# Reshaping a minibinder against a VapC family toxin

The surface this binder covers spans helices and adjoining loops, with leucines and alanines alongside charged and polar residues. It belongs to a VapC family toxin from a type II toxin-antitoxin system of the Terrabacteria group.

Target sequence: MSKWVLDASALLVLLNREPGSDKVEEALAKGASVTAVNLSEVVAKLNDAGMPEQAIRQALGALPMTVVDFDEDLAYRAGLLRQATRGAGLSLGDRACLALAQRTGVAALTADRGWTTLKVNVSVRAVR

Starting minibinder, 64 residues: DKEKRILISLKIIFADYIAHAMNGNAKEFEPIAEKLLRKVAKRHGVDFEDVKRRYEEKVREYKQ

Co-folded model of the target and the binder:
């Protein structure tokens, strides 16, 4: 059972060795999930930074995390979160992360401290 | 789990190796990889030579 849901920013902290990477590494070791939407965001960011597909697949495919499909249930949850998070500038991917955390009852782990002040029924932890 | 965390770190270093190798810059990555491997060993209190051997085995497998 996963203890954490990671957003794209948290994964990028680990992959880029930014401050807070040790917390992401620990979360992965304890059990973490990521939505396919957030995975796609990470793939795009790494590729934009010049990492070729083979290296991206090696980096992400080796991480001990569960990739969760963005299904109809998560689509409704993410859509309904838009009003509660209006003004915070959250992407669909951000709301997908929060939706999965909501569905599973576990905390979301993010590099965006702005999430800690959201008025949502989701526990949020910042990596830095 | 210390071993899981070490493995995560090693796999990311190896992914960086692949990226450099595909760009023709594998040699430039060698000193960078060594610095990263020493940090992994220090952070987890394990033997650098063991961590380096594990990484080099992944590199050799890739070159085959």
């Amino acid at each position: 059972m996963s203890k954490w849901v990671l957003d794209a920013s948290a994964l990028l902290v680990l992959l880029n060795r930014e401050p807070g990477s040790d917390k992401v590494e620990e979360a992965l070791a304890k059990g973490a999930s990521v939505t396919a939407v957030n995975l796609s965001e990470v793939v795009a960011k790494l590729n934009d930074a010049g990492m070729p597909e083979q290296a991206i697949r090696q980096a992400l495919g080796a991480l001990p995390m569960t990739v969760v499909d963005f299904d109809e249930d998560l689509a409704y949850r993410a859509g309904l979160l838009r009003q509660a998070t209006r003004g915070a500038g959250l992407s669909l991917g951000d709301r997908a992360c929060l939706a999965l955390a909501q569905r599973t009852g576990v905390a979301a782990l993010t590099a965006d401290r702005g999430w800690t002040t959201l008025k949502v029924n989701v526990s949020v932890r910042a990596v830095r | 789990d210390k071993e899981k965390r070490i493995l995560i770190s090693l796999k990311i270093i190896f992914a960086d190796y692949i990226a450099h190798a595909m760009n023709g810059n594998a040699k430039e990555f060698e000193p960078i990889a060594e610095k990263l491997l020493r940090k992994v060993a220090k952070r987890h209190g394990v033997d650098f030579e063991d961590v380096k051997r594990r990484y080099e085995e992944k590199v050799r497998e890739y070159k085959q």

All structures and binding outcomes here are computed rather than measured. Each round makes substitutions in the best binder so far, called the reference.

## Round 1: asparagine in place of Ile8, leucine in place of Ala19

Q: Is this variant predicted to bind the target more strongly?

A: No, it is predicted to bind more weakly. Ile8 rests against target Glu25 and Pro64, whereas asparagine keeps Pro64 and hydrogen-bonds to the target's Ala29 backbone. Leu19 trades target Pro52 for Leu15, Met51 and Ala59. The binder shifts, suggesting that the pair fits the original arrangement poorly.

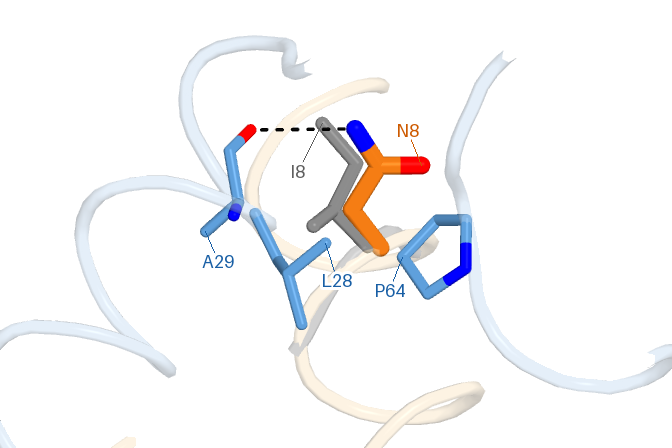
Asparagine (orange) in place of Ile8 (gray), with target Leu28, Ala29 and Pro64 (blue) and the old binder overlaid on the new pose. Each close-up shows one of several predicted models, with close polar atoms joined by dashes; the text goes by what most predictions agree on, which may be fewer bonds.

## Round 2: glutamate in place of Asp1, aspartate in place of Ala15

Q: Do these substitutions affect binding?

A: They seem to: predicted binding weakens sharply, and the binder cannot be placed reliably. Asp1 only grazes target Ala29, but Ala15 sits against target Gln58 and Ala59, where a larger, charged group may not fit.

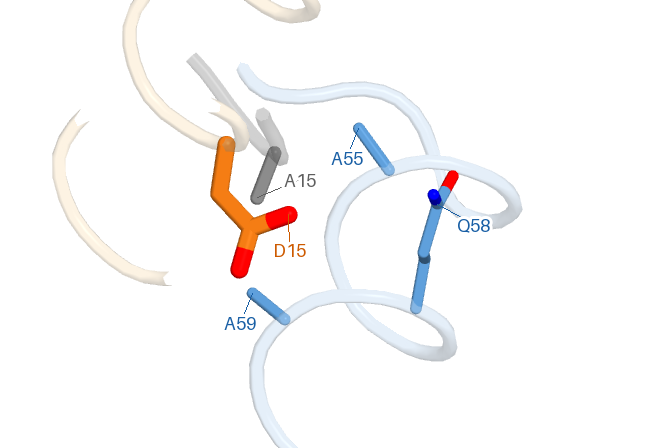
Aspartate in place of Ala15, with target Ala55, Gln58 and Ala59.

## Round 3: valine in place of Ile13, glutamate in place of Leu36

Q: Does this pair leave binding unchanged?

A: No, modelled binding goes down. Position 13 skims target Arg17 either way. Glu36 keeps leucine's contact with that arginine and adds a salt bridge, so the contacts do not explain the loss.

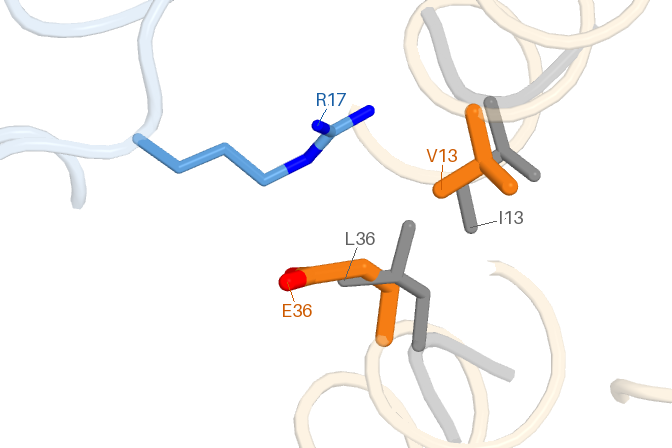
Glutamate in place of Leu36 and valine in place of Ile13, with target Arg17.

## Round 4: glycine in place of Ser9, valine in place of Ile12

Q: Would this variant bind more weakly than the reference, or more strongly?

A: More weakly, by prediction. Glycine gives up serine's hydrogen bond to target Glu25. The shorter valine keeps target Leu14 and Leu15 but no longer reaches Leu63. Either loss could matter.

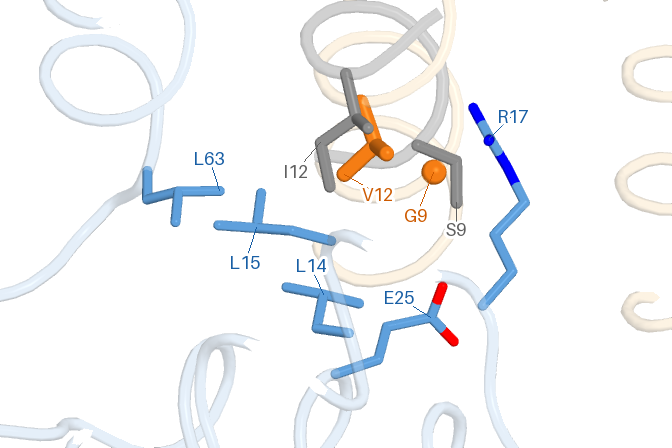
Valine in place of Ile12 and glycine in place of Ser9, with target Leu14, Leu15, Glu25 and Leu63.

## Round 5: isoleucine in place of Lys4, leucine in place of Ile12

Q: Do these substitutions damage binding?

A: They don't; predicted binding improves, and this becomes the reference. Ile4 meets target Ala29, as lysine does. Leu12 keeps target Leu14 and Leu63 while exchanging Leu15 for Ala59. Either may suit its nonpolar neighbours better.

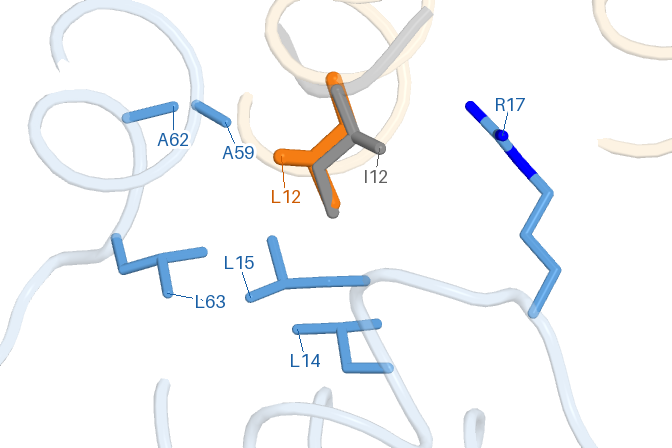
Leucine in place of Ile12, with target Leu14, Leu15, Ala59 and Leu63.

## Round 6: serine in place of Ile8, phenylalanine in place of Ala15

Q: Does this variant show enhanced affinity over the reference?

A: No, computed affinity is greatly diminished, and no dependable complex emerges. Serine offers less nonpolar surface to target Pro64, while phenylalanine may crowd target Gln58 and Ala59.

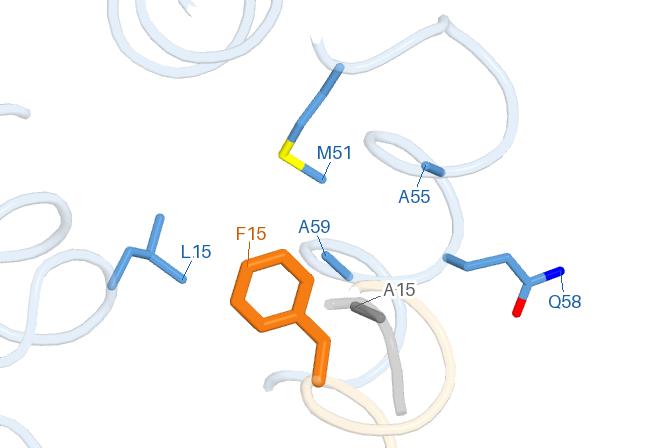
Phenylalanine in place of Ala15, with target Gln58 and Ala59.

## Round 7: methionine in place of Leu12

Q: Is this variant predicted to bind more strongly?

A: No, it is expected to bind more weakly. Methionine keeps target Leu14 but leaves Ala59 and Leu63 for Leu15 and Arg17. Both side chains are hydrophobic, so shape probably matters here.

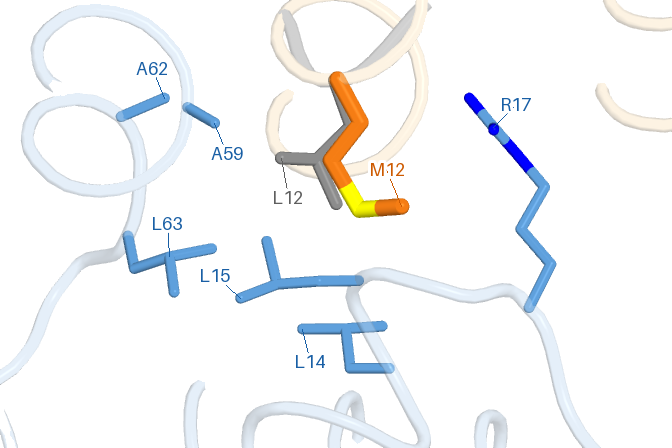
Methionine in place of Leu12, with target Leu14, Leu15, Arg17, Ala59 and Leu63.

## Round 8: tyrosine in place of both Asp1 and Ala15

Q: Do the tyrosines affect binding?

A: They seem to: modelled binding weakens greatly, leaving the binder's placement uncertain. Asp1 only brushes target Ala29 and Lys30, so the likelier cause is a bulky ring against target Gln58 and Ala59.

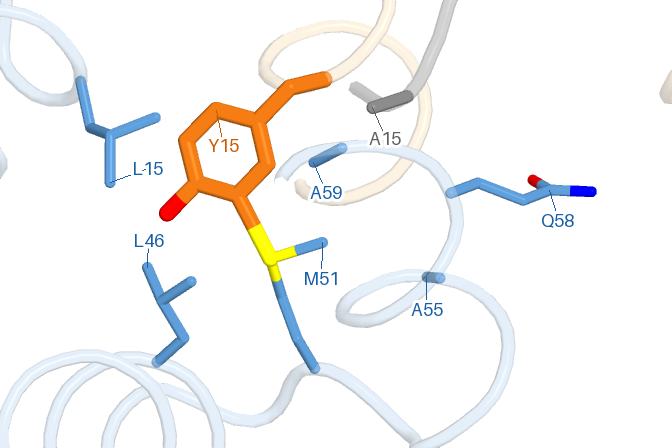
Tyrosine in place of Ala15, with target Gln58 and Ala59.

## Round 9: arginine in place of Ser9, leucine in place of Phe14

Q: Does this pair leave binding unchanged?

A: No, predicted binding goes up, and both substitutions carry forward. Serine hydrogen-bonds to target Glu25; arginine forms salt bridges with Asp22 and Glu25 and a hydrogen bond to Ser21, despite the like charge of target Arg17 nearby. Binder Leu14 retains phenylalanine's contact with target Gln58. Charge pairing plausibly helps, though neither substitution is tested alone.

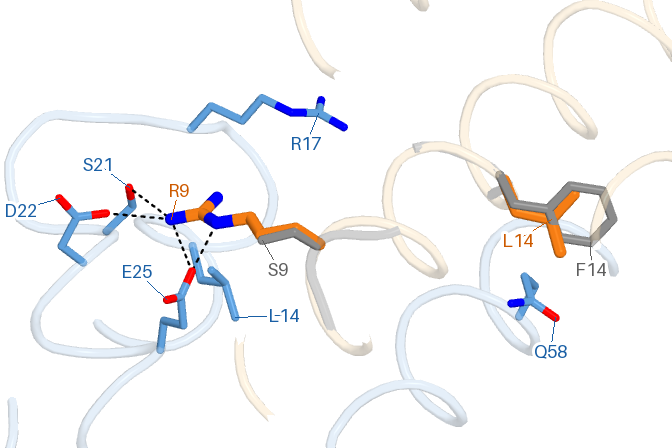
Arginine in place of Ser9 and leucine in place of Phe14, with target Ser21, Asp22, Glu25 and Gln58.

## Round 10: glycine in place of Lys11

Q: Would binding be weaker or stronger?

A: Stronger, as computed, making this the reference. The backbone hydrogen bond to target Gln58 survives, while lysine's contact with target Ala62 disappears. The contacts do not explain the gain, though removing a long side chain might ease crowding.

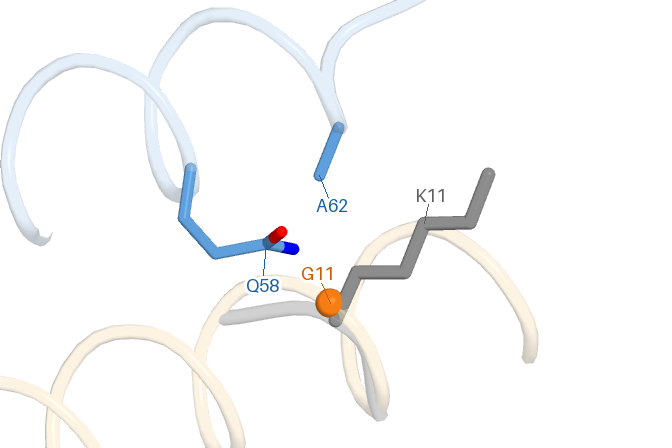
Glycine in place of Lys11, with target Gln58 and Ala62.

## Round 11: lysine in place of Arg9, glutamine in place of Ala15

Q: Do these substitutions damage binding?

A: They do; predicted binding suffers badly. Of arginine's contacts, lysine keeps only the salt bridge to target Glu25. Gln15 leaves target Gln58 and Ala59 to hydrogen-bond with Arg17 and the Leu15 backbone. The binder shifts, and its Gly11 loses the bond to target Gln58.

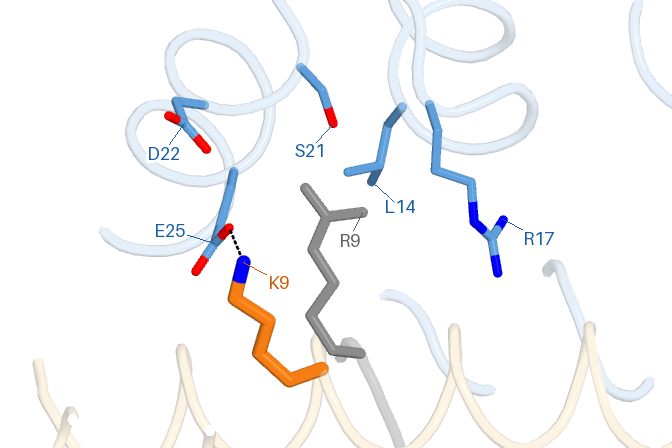
Lysine in place of Arg9, with target Ser21, Asp22 and Glu25.

## Round 12: glutamate in place of Asp1, methionine in place of Leu36

Q: Does this variant show enhanced affinity?

A: No, expected affinity is comparable, so the reference stays. Glu1 gains contact with target Ala29 and Lys30 but approaches the like-charged Glu26, perhaps cancelling any benefit. Met36 lies against target Arg17, as leucine does.

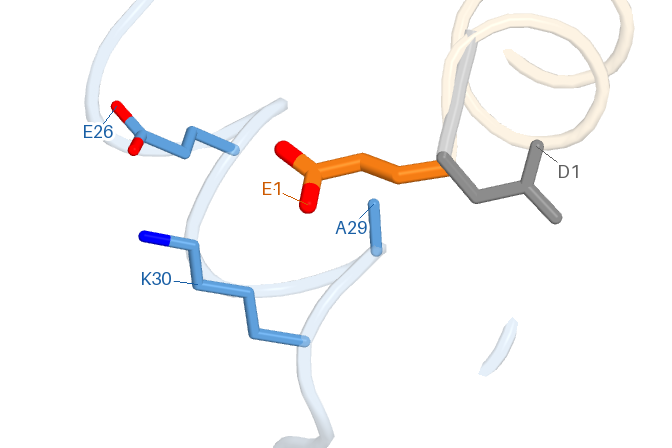
Glutamate in place of Asp1, with target Glu26, Ala29 and Lys30.

## Round 13: lysine in place of Ile8

Q: Is this variant predicted to bind more strongly?

A: No, predicted binding is far weaker, with no trustworthy bound arrangement. In the reference, Ile8 nestles against target Leu28 and Pro64, nonpolar surroundings that probably accommodate a charge poorly.

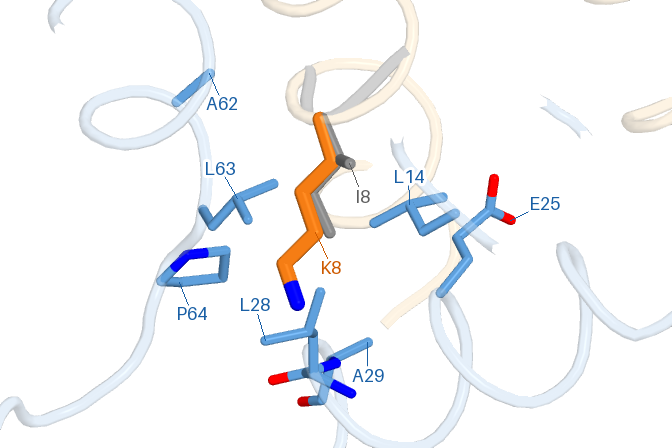
Lysine in place of Ile8, overlaid on the earlier pose, with target Leu28 and Pro64.

## Round 14: tryptophan in place of Arg5, asparagine in place of Gly11

Q: Does this pair affect binding?

A: It seems to: computed binding falls steeply. Tryptophan reaches target Leu28 but forfeits arginine's salt bridge to target Glu25. Asn11 keeps the backbone bond to target Gln58, yet adds bulk where glycine may fit better. Either could contribute.

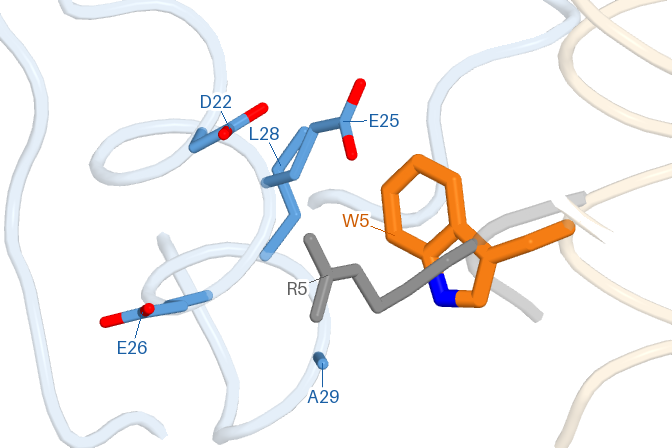
Tryptophan in place of Arg5, with target Glu25, Glu26, Leu28 and Ala29.

## Round 15: glutamine in place of Ala15

Q: Does this substitution alone leave binding unchanged?

A: No, predicted binding drops sharply, and the binder has no convincing placement. Glutamine is therefore enough to cause a large loss, suggesting little room beside target Gln58 and Ala59.

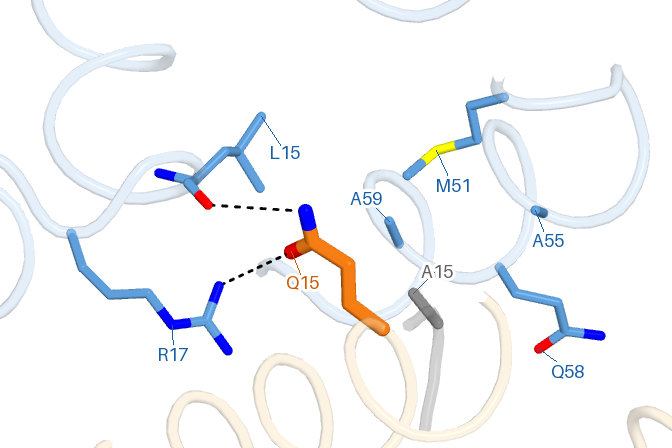
Glutamine in place of Ala15, with target Gln58 and Ala59.

## Round 16: phenylalanine in place of Tyr62

Q: Would binding be weaker or stronger?

A: Probably neither; the predictions are roughly equal, and the reference stays. Tyrosine grazes target Gln54, while phenylalanine makes fuller contact without evident benefit.

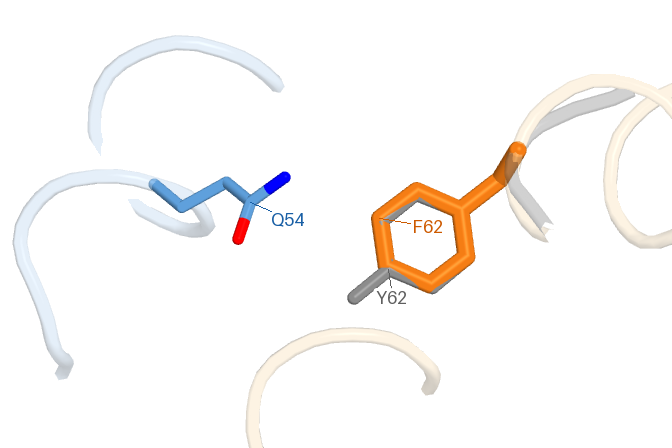
Phenylalanine in place of Tyr62, with target Gln54.

## The best design

The round 10 design is best overall, with far better predicted binding than the start. Its new residues are Ile4, Arg9, Gly11, Leu12 and Leu14.

Final sequence: DKEIRILIRLGLILADYIAHAMNGNAKEFEPIAEKLLRKVAKRHGVDFEDVKRRYEEKVREYKQ

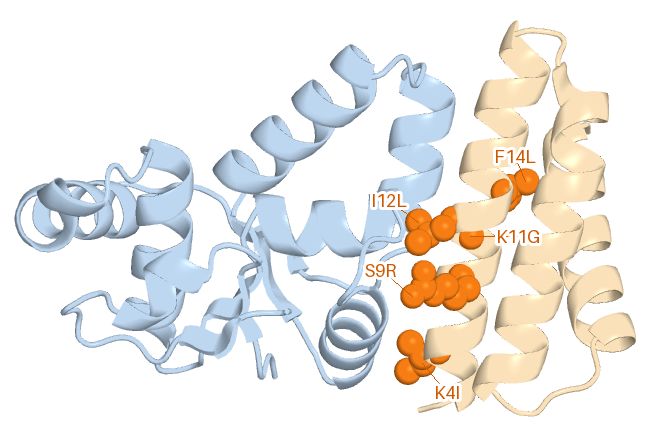
The final complex, with the target pale blue, the binder pale orange and side chains that differ from the start as orange spheres.

## What this target wants from a binder

The binder's first helix carries most of the interface. The predictions favor nonpolar side chains of the appropriate size: isoleucine at position 8 against target Leu28 and Pro64, leucine at 12 against target Leu14 and Ala59, and alanine at 15 against target Gln58 and Ala59. At 11, they prefer glycine to lysine.

The favored design also pairs arginines at 5 and 9 with the target's acidic patch around Asp22 and Glu25, although that evidence comes from double substitutions.

The predictions argue most clearly against enlarging Ala15 or putting lysine at 8, and they also disfavor methionine at 12. Neutral polar residues at 8 deserve caution, though they are tested only alongside other changes.